Design review of a minibinder for a bacterial FeS cluster biogenesis domain-containing protein

A phenylalanine on a short helix is the landmark of this site on the target, a bacterial FeS cluster biogenesis domain-containing protein. Nearby lie a lysine and a loop carrying glutamine, leucine and threonine. The structures and all effects on binding described here are computed, and none is measured.

Target sequence: MASQTNSKTEVISLTEKAAKKIRAQLERDGIPDGCLRIKVSAGGCSGMNYEFEFAKSPQLTDQIVESGGVKAAVDAKAAFFIKGSTVDWHQTLMEAGFRVKNPNATASCNCGTSFSTF

Starting binder sequence: SPYEAPLYYVMLKDGDRVHEGFIFKLRNKYYVVIEENGEQKLYEIKKDDRKLIEELIKNKKDITIEIDGKKYTITFLMAFPLPLDEERLKLQ

The two are predicted to dock like this:
């Protein structure tokens, strides 16, 4: 069950799992005051791919989300396309990664996947 | 600011190079953020170019202006109604 955190932004929501994963990874990378940057690029079956990167600071035009004691920085282009989405952390024995659930996505979007490997 | 302000997503061409950027208006001045090699740099657009910027935004007409000593041809791509954080942009 995904849970909402105390974010005030409307751009995206982070699940509790996503926030915990972000916090753990920021601490592991030695940048506890950093953020998860969320970007999109052209490609994939729907024409867009999600990219996730841990960074020391947001870019100038990023939209900031603060939730569960962490920051996510949504690139301005990404913010437009994924506004209202929920970002979750998904992990199985075979794969792990952040997933974006966009309520406005059509059937052409299996774009909840991220391309991260352990 | 408690309301969303438009970020005008643009393409900027500098000779053979193509850059992504954003134009926005704040307190009667126009600014452009130009992305190069994954880094964003902020410039104030000259007052003399204001009418050209307004043509770009209103009529989607390509314009050519000089920014920081370089000529760019700018193409309008999209308007994003996104929040603007003045403090993070350091525009005081």
């Amino acid at each position: 069950m995904a849970s909402q955190t105390n974010s005030k932004t409307e751009v995206i929501s982070l699940t509790e799992k996503a926030a915990k994963k972000i916090r753990a990874q920021l601490e592991r990378d030695g940048i506890p005051d950093g953020c998860l940057r969320i970007k999109v690029s052209a490609g994939g079956c729907s024409g867009m791919n999600y990219e996730f990167e841990f960074a020391k600071s947001p870019q100038l035009t990023d939209q900031i989300v603060e939730s569960g004691g962490v920051k996510a920085a949504v690139d301005a282009k990404a913010a437009f396309f994924i506004k209202g989405s929920t970002v979750d952390w998904h992990q199985t024995l075979m794969e792990a990664g952040f997933r974006v659930k966009n309520p406005n996505a059509t059937a052409s979007c299996n774009c909840g996947t991220s391309f991260s490997t352990f | 600011s408690p309301y969303e302000a438009p970020l005008y997503y643009v393409m900027l061409k500098d000779g053979d190079r193509v850059h992504e950027g954003f134009i926005f208006k704040l307190r009667n001045k126009y600014y452009v953020v130009i992305e190069e090699n994954g880094e964003q740099k902020l410039y104030e657009i000259k007052k003399d170019d204001r009418k050209l910027i307004e043509e770009l935004i209103k009529n989607k007409k390509d314009i050519t202006i000089e920014i920081d000593g370089k000529k760019y041809t700018i193409t309008f791509l999209m308007a994003f109604p996104l929040p603007l954080d003045e403090e993070r942009l350091k525009l005081q």

The 92-residue binder meets the target mainly through its strands. Each mutant is made from the working design, the best so far, and compared with it. Substitutions are always in the binder.

The first mutant combines Gln40Asp, Phe80Gly, Pro81Val and Pro83Ser. Binder Gln40 packs against target Gln59 and Leu60 and hydrogen-bonds to the Leu60 backbone and to Thr61. Binder Phe80 covers target Ala76, Lys77 and Phe80, Pro81 touches that same phenylalanine, and Pro83 makes a backbone hydrogen bond to target Gln63. The substitutions make predicted binding weaker, and no reliable pose emerges. Aspartate lacks glutamine's donor group and glycine leaves the helix uncovered, either of which could contribute.

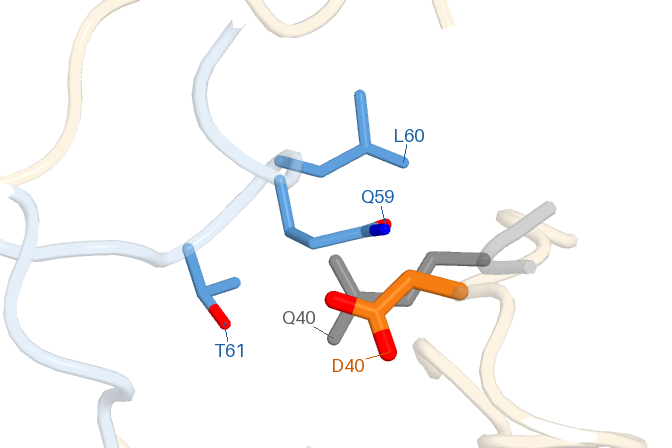
Gln40Asp beside target Gln59, Leu60 and Thr61, with the old side chain gray, the new one orange and target residues blue. These views use one predicted model apiece and draw its polar contacts as dashes; the description keeps to bonds found in a majority of the models.

Glu39Gln, Met78Phe, Arg88Leu and Leu89Ile come next. Binder Glu39 grazes target Gln59, Met78 rests on target Phe80, and Leu89 on target Leu60. Binder Arg88 hydrogen-bonds to the backbone of target Gln59, Leu60 and Asp62 and lies against Ile64. Predicted binding drops sharply, and the binder cannot be placed with confidence. Leucine cannot replace arginine's hydrogen bonds, though the other changes may share the blame.

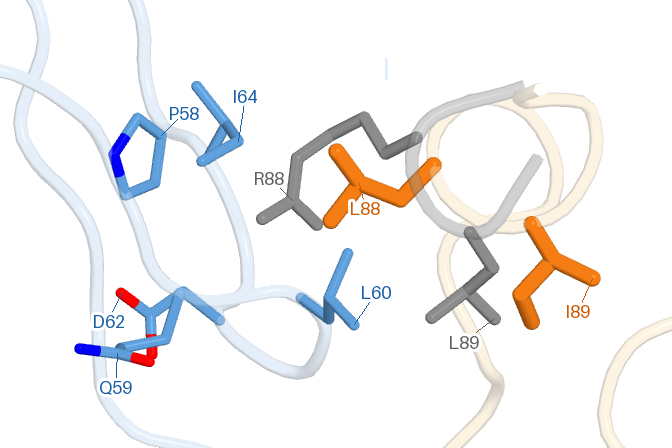
Arg88Leu and Leu89Ile near target Gln59, Leu60, Asp62 and Ile64.

Another mutant carries Pro2Tyr, Phe22Tyr, Asp62Asn and Pro81Asn. Binder Phe22 sits against target Thr61 and Ala76, and Pro81 against target Phe80; binder Pro2 and Asp62 have no lasting partners. Against the working design, its modelled binding is judged better, and all four substitutions are carried forward. Tyr22 stays on Ala76 and adds hydrogen bonds to target Asp75 and the Lys77 backbone. Tyr2 reaches target Lys8, while Asn62 and Asn81 make no stable contact. A hydroxyl that satisfies polar groups at the start of the helix is a plausible cause, but it is not tested alone.

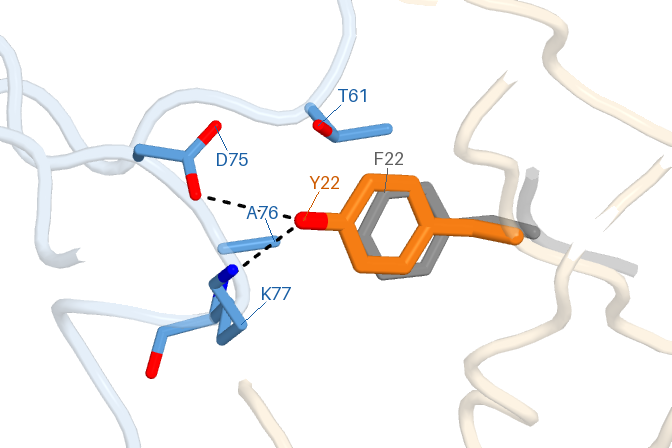
Phe22Tyr among target Thr61, Asp75, Ala76 and Lys77.

Lys41Arg alters a binder strand residue that only brushes target Leu60. It makes predicted binding no different and is not kept. Arginine preserves the charge and the same marginal contact.

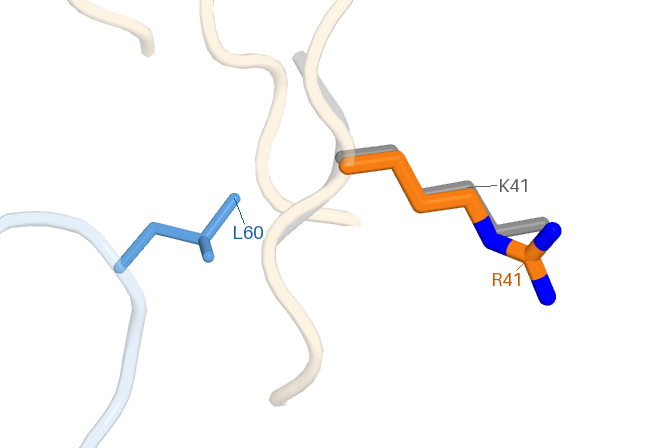
Lys41Arg beside target Leu60.

Glu4Lys, Glu39Met, Leu82Gln and Arg88Glu are tried together. Binder Glu4 is unengaged, Glu39 skims target Gln59, Leu82 packs on target Ala76 and Ala79, and Arg88 holds the target loop's backbone. Computed binding drops. Lys4 and Met39 change little, but Gln82 and Glu88 keep only faint contacts. Binder Gly38 and Pro83 lose their backbone hydrogen bonds, and Gln92 replaces Leu89 on target Leu60. Glutamate cannot donate to backbone carbonyls, and glutamine is a poor partner for alanines, so both may loosen the interface.

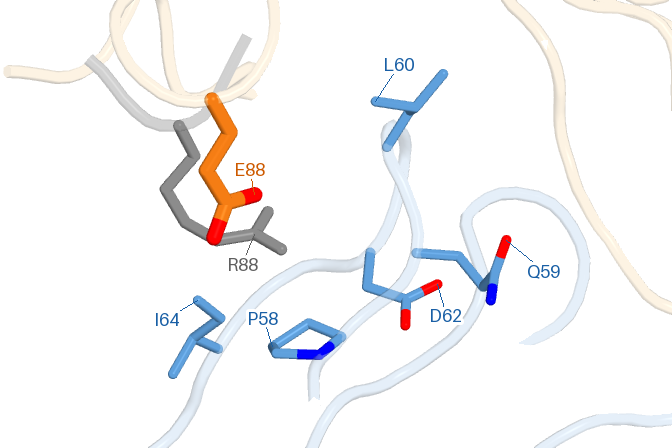
Arg88Glu near target Gln59, Leu60, Asp62 and Ile64.

Glu4Gln and Leu89Phe change a binder residue with no partner and one that leans on target Leu60. The mutant's predicted binding is judged equivalent, so the working design stands. Gln4 remains free and Phe89 takes over the Leu60 contact, suggesting room for a larger hydrophobic group but no reward for it.

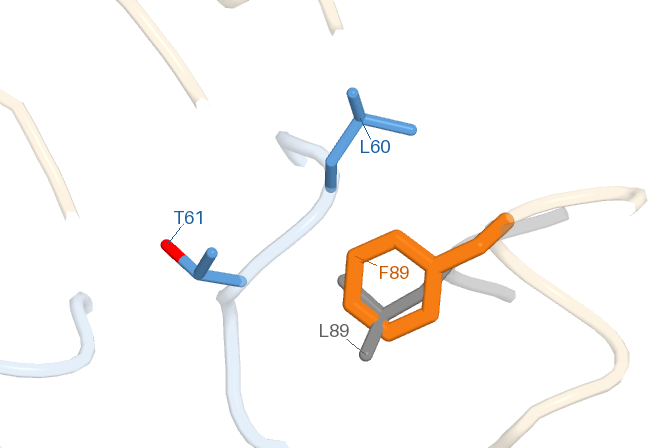
Leu89Phe beside target Leu60 and Thr61.

Lys41Arg returns with Met78Val, Arg88Glu and Leu89Val. Binder Lys41 and Leu89 adjoin target Leu60, Met78 now spans target Phe80 and Phe81, and Arg88 bonds to the loop. The set makes predicted binding much weaker, leaving no trustworthy pose. Since Lys41Arg is neutral alone, suspicion falls on the shorter hydrophobic side chains and the charge reversal.

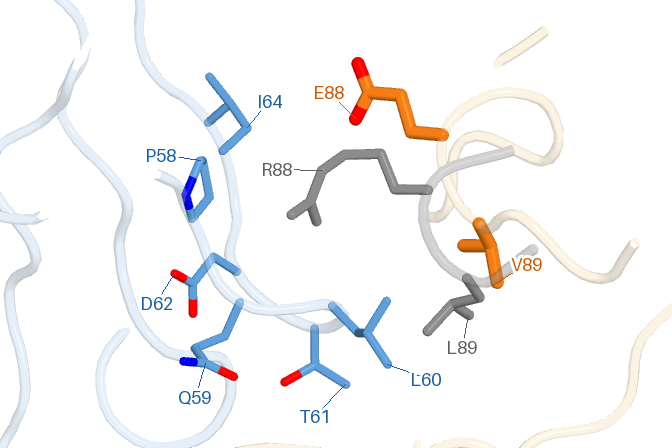
Arg88Glu and Leu89Val along target Gln59, Leu60, Thr61, Asp62 and Ile64.

Glu39Gln and Arg88Leu are then taken as a pair, replacing a light touch on target Gln59 and the arginine's hold on the loop backbone and Ile64. Expected binding drops. Gln39 behaves like the glutamate, whereas Leu88 merely grazes target Leu60. Binder Met78 also leaves target Phe80, and Leu89 leaves Leu60. The arginine probably helps set the pose of the whole binder.

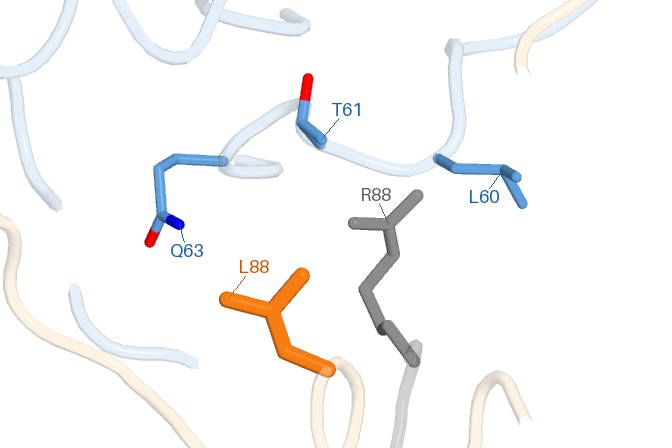
Arg88Leu with target Leu60, Thr61 and Gln63, the old binder overlaid on the new pose.

The next mutant has Tyr9Trp, Val33Ala, Leu42Gln and Leu89Ile. Binder Tyr9 lies along target Lys77 and hydrogen-bonds to it, Val33 packs against target Thr61, and Leu42 and Leu89 touch target Leu60, the former lightly. Its predicted binding is judged worse. Trp9 keeps the packing without the hydrogen bond, and Ala33 hardly reaches Thr61, although Gln42 and Ile89 both meet Leu60. The lost bond and the thinner packing are likely costs.

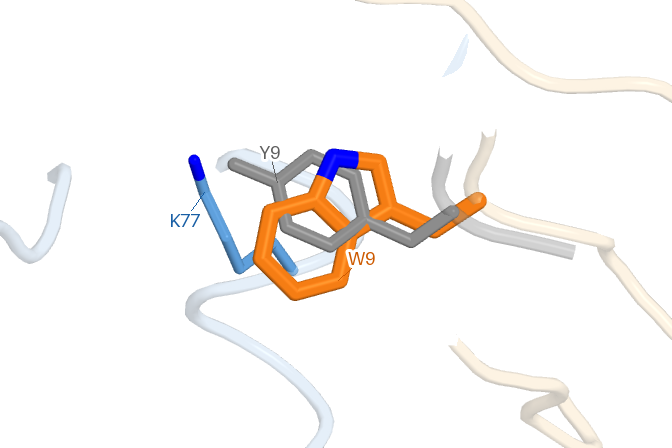
Tyr9Trp beside target Lys77.

Tyr9Phe, Glu39Thr, Phe80Tyr and Leu89Ile follow. The old binder residues contact, respectively, target Lys77, Gln59 (faintly), Ala76 with Phe80, and Leu60. These substitutions make modelled binding weaker. Phe9 cannot hydrogen-bond to Lys77, Tyr80 trades Ala76 for Lys77, and Thr39 remains marginal. Ile89 eases off Leu60 as binder Leu42 and Gln92 close in. Losing the polar link to Lys77 again coincides with a decline, but Leu89Ile is also common to both mutants.

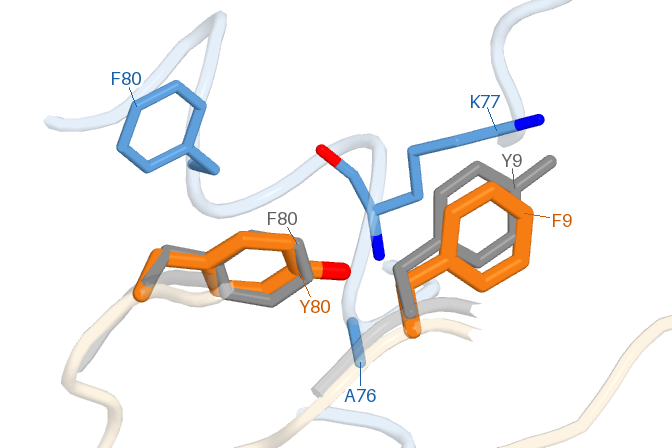
Phe80Tyr and Tyr9Phe around target Ala76, Lys77 and Phe80.

Gln40Tyr and Pro83Tyr replace the binder glutamine nestled against target Gln59, Leu60 and Thr61 and the proline whose backbone bonds to target Gln63. Predicted binding drops. Tyr40 retains its Gln59 contacts but loses Leu60 and Thr61, while Tyr83 keeps the backbone bond and adds target Lys8. The likely trouble is that a bulky ring cannot reproduce the amide's close fit to the loop.

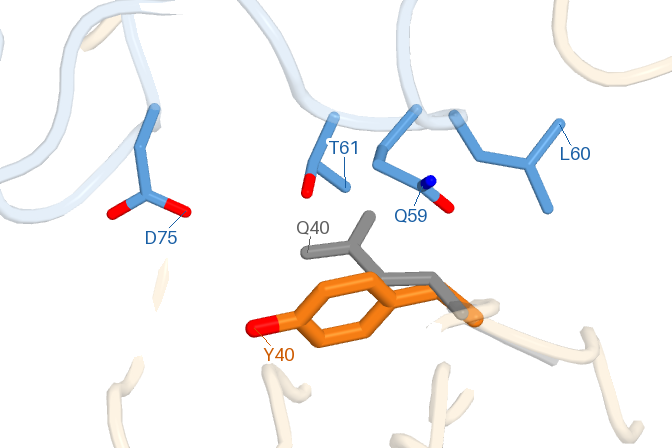
Gln40Tyr near target Gln59, Leu60, Thr61 and Asp75.

Leu7Met changes a binder residue at the fringe of target Ala76. Its computed binding is judged equivalent, and leucine stays. Methionine comes no closer, consistent with a peripheral position.

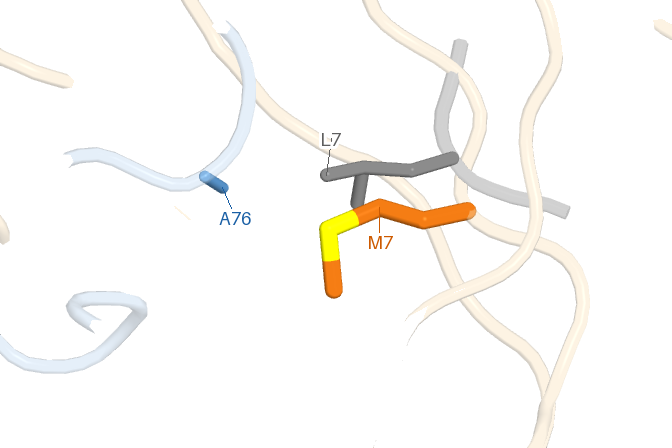
Leu7Met beside target Ala76.

Tyr8His and Glu39Val involve a binder residue with no regular contact and the glutamate that skims target Gln59. The pair makes predicted binding stronger and joins the working design. Neither new side chain gains a contact, but binder Glu35 now forms a salt bridge with target Arg37. The benefit may be indirect, perhaps because valine suits a strand, and cannot be assigned to either substitution.

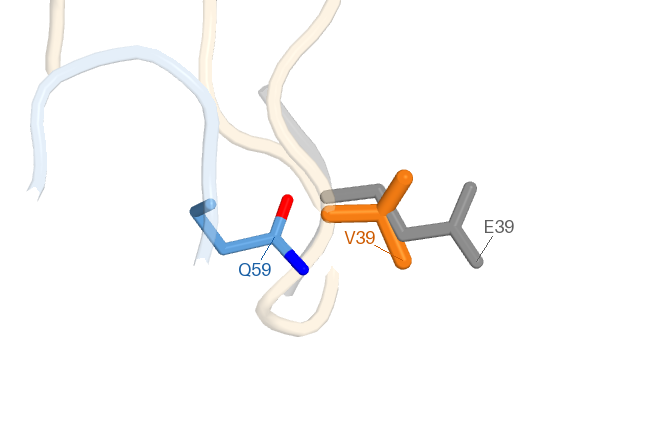
Glu39Val beside target Gln59.

Tyr22Gln, Gly38Ser, Lys41Phe and Phe80Met are combined next. Binder Tyr22 engages target Asp75, Ala76 and Lys77, the Gly38 backbone bonds to target Gln59, Lys41 brushes target Leu60, and binder Phe80 covers target Ala76, Lys77 and Phe80. Modelled binding drops steeply, with no dependable pose. Removing two rings from the helix face could explain this, as could restricting a flexible glycine loop.

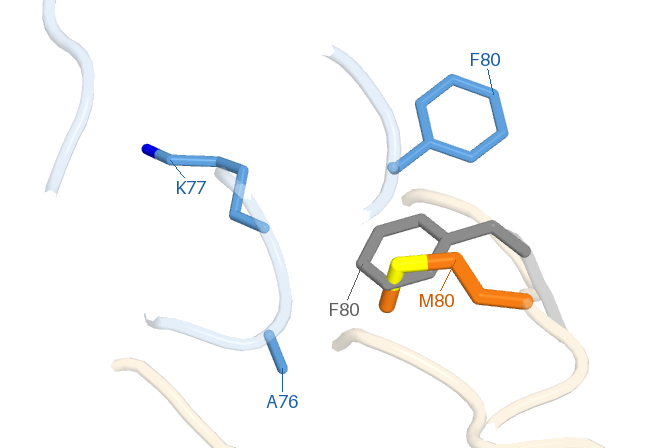
Phe80Met against target Ala76, Lys77 and Phe80.

Pro6Arg falls at a position on the binder's first strand that makes no sustained contact. The mutant's predicted binding is judged better, and it becomes the working design. Arg6 has no steady partner either. Elsewhere, binder Leu82 settles on target Gln63 and Leu84 on target Thr61, while Gln40 and Pro83 lose packing on Thr61 and Gln63, respectively. These shifts do not clearly explain the gain; removing proline may relax the strand.

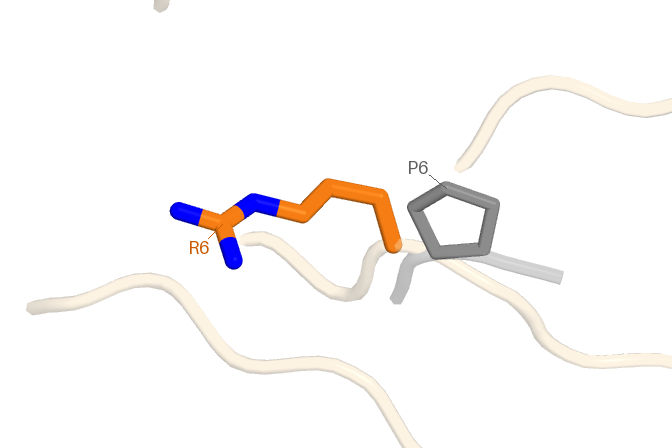
Pro6Arg, with no target residue near enough to draw.

Tyr3Val and Leu82Tyr change an unengaged binder residue and the leucine lying on target Gln63, Ala76 and Ala79. They make predicted binding stronger, and both are kept. Val3 remains free. Tyr82 packs on Gln63 and Ala76 and hydrogen-bonds to the backbone of target Thr61, though the Ala79 contact and binder Pro83's bond to Gln63 disappear. A ring that links helix and loop is the likelier contributor, but it is not isolated.

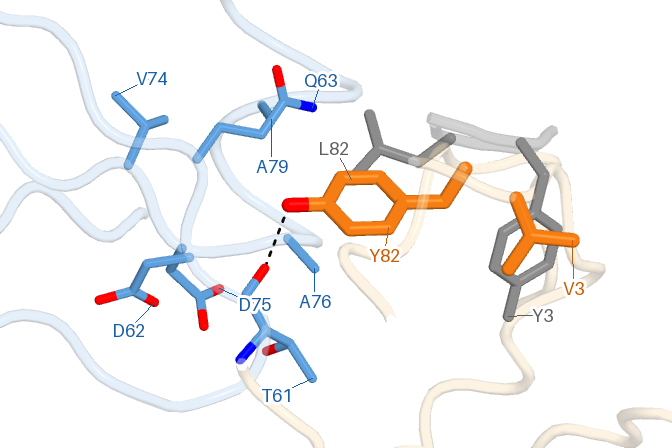
Leu82Tyr and Tyr3Val, with target Thr61, Gln63, Ala76 and Ala79 among the residues drawn.

Glu35Gln and Pro83Ser come next. Binder Glu35 forms salt bridges with target Arg37 and Lys39, close to the like-charged target Asp75, and Pro83 only skirts target Gln63. Expected binding drops. Gln35 scarcely meets Arg37, and binder Glu20 loses its own salt bridge to Lys39. Ser83 and Tyr82 gain hydrogen bonds to Gln63, but these apparently do not repay the lost charge pairing.

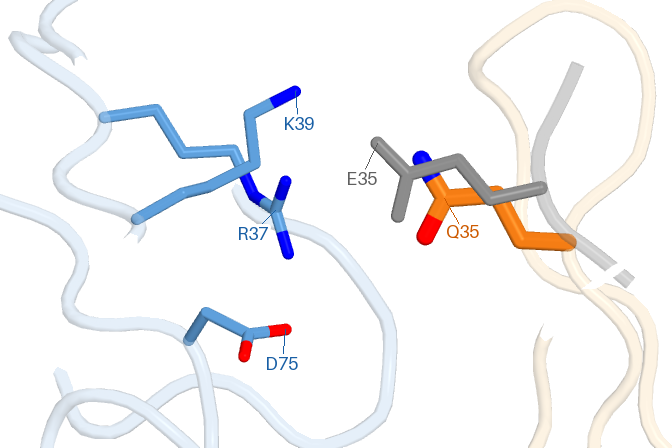
Glu35Gln near target Arg37, Lys39 and Asp75.

Tyr9Asp and Glu20Asp alter the binder's hydrogen bond to target Lys77 and its salt bridge to target Lys39. Predicted binding is judged equivalent, and neither is adopted. Asp9 packs against Lys77 and forms a salt bridge with it, while Asp20 preserves the Lys39 bridge. Small packing changes occur at binder Tyr22, Gln40 and Arg88. Together with the tryptophan and phenylalanine mutants, this suggests that position 9 needs an acceptor for the lysine more than a ring.

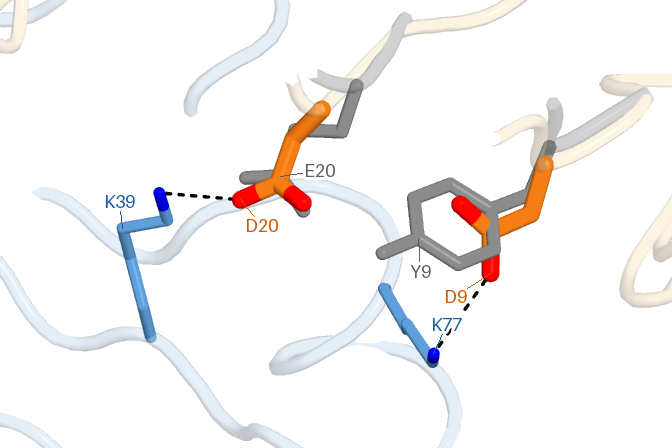
Tyr9Asp and Glu20Asp with target Lys77 and Lys39.

Phe80Ile and Arg88Phe replace the binder ring on target Ala76, Lys77 and Phe80 and the arginine that bonds to the backbone of target Gln59 and Asp62. They make predicted binding far weaker. Ile80 loses Lys77, and Phe88 rests on target Leu60 without hydrogen bonds. Binder Leu89 leaves Leu60, while Tyr22 and Gln40 gain packing on target Thr61. Hydrophobic contact seems unable to replace the arginine's bonds, though the isoleucine may add to the loss.

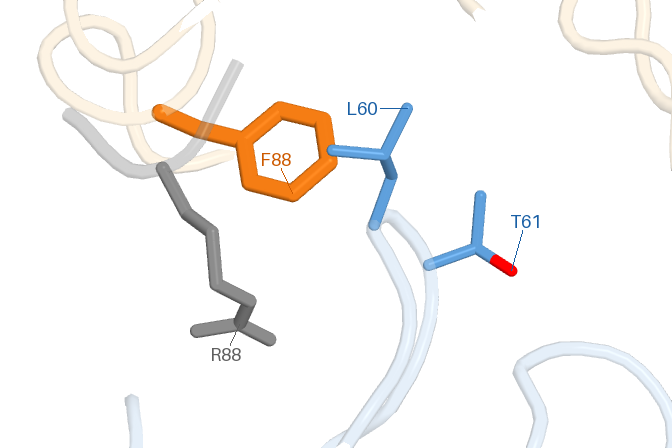
Arg88Phe with target Leu60 and Thr61, the old binder overlaid on the new pose.

The best design overall carries Pro2Tyr, Tyr3Val, Pro6Arg, Tyr8His, Phe22Tyr, Glu39Val, Asp62Asn, Pro81Asn and Leu82Tyr. It is predicted to bind far better than the starting binder, with a confidently modelled interface.

Final binder sequence: SYVEARLHYVMLKDGDRVHEGYIFKLRNKYYVVIEENGVQKLYEIKKDDRKLIEELIKNKKNITIEIDGKKYTITFLMAFNYPLDEERLKLQ

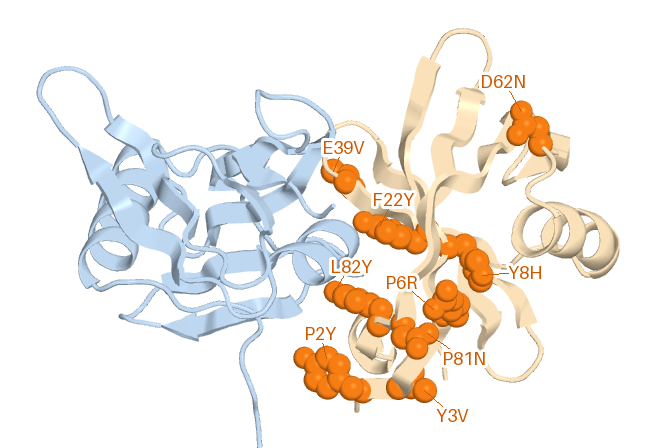
The final complex, with the target pale blue, the binder pale orange and side chains that differ from the start as orange spheres.

The predictions favor a binder that supplies hydrogen bonds to the target loop from Gln59 to Asp62 and hydrophobic cover to the helix from Ala76 to Phe81. Binder Gln40 and Arg88 serve the loop, supported by the Gly38 backbone, Val33 and a leucine or phenylalanine at 89. Binder Met78 and Phe80 cover the helix, while tyrosines at 22 and 82 combine packing with hydrogen bonds. The target's basic residues appear to want acids at binder positions 20 and 35 and an acceptor, tyrosine or aspartate, at 9. Changes away from the interface can also help, as Pro6Arg does.

The predictions argue against hydrophobic or acidic residues at binder position 88, neutralizing Glu35, and replacing Gln40, Met78 or Phe80. These warnings all come from combined substitutions, and the one that recurs most is Arg88: every mutant without it is predicted to bind less well.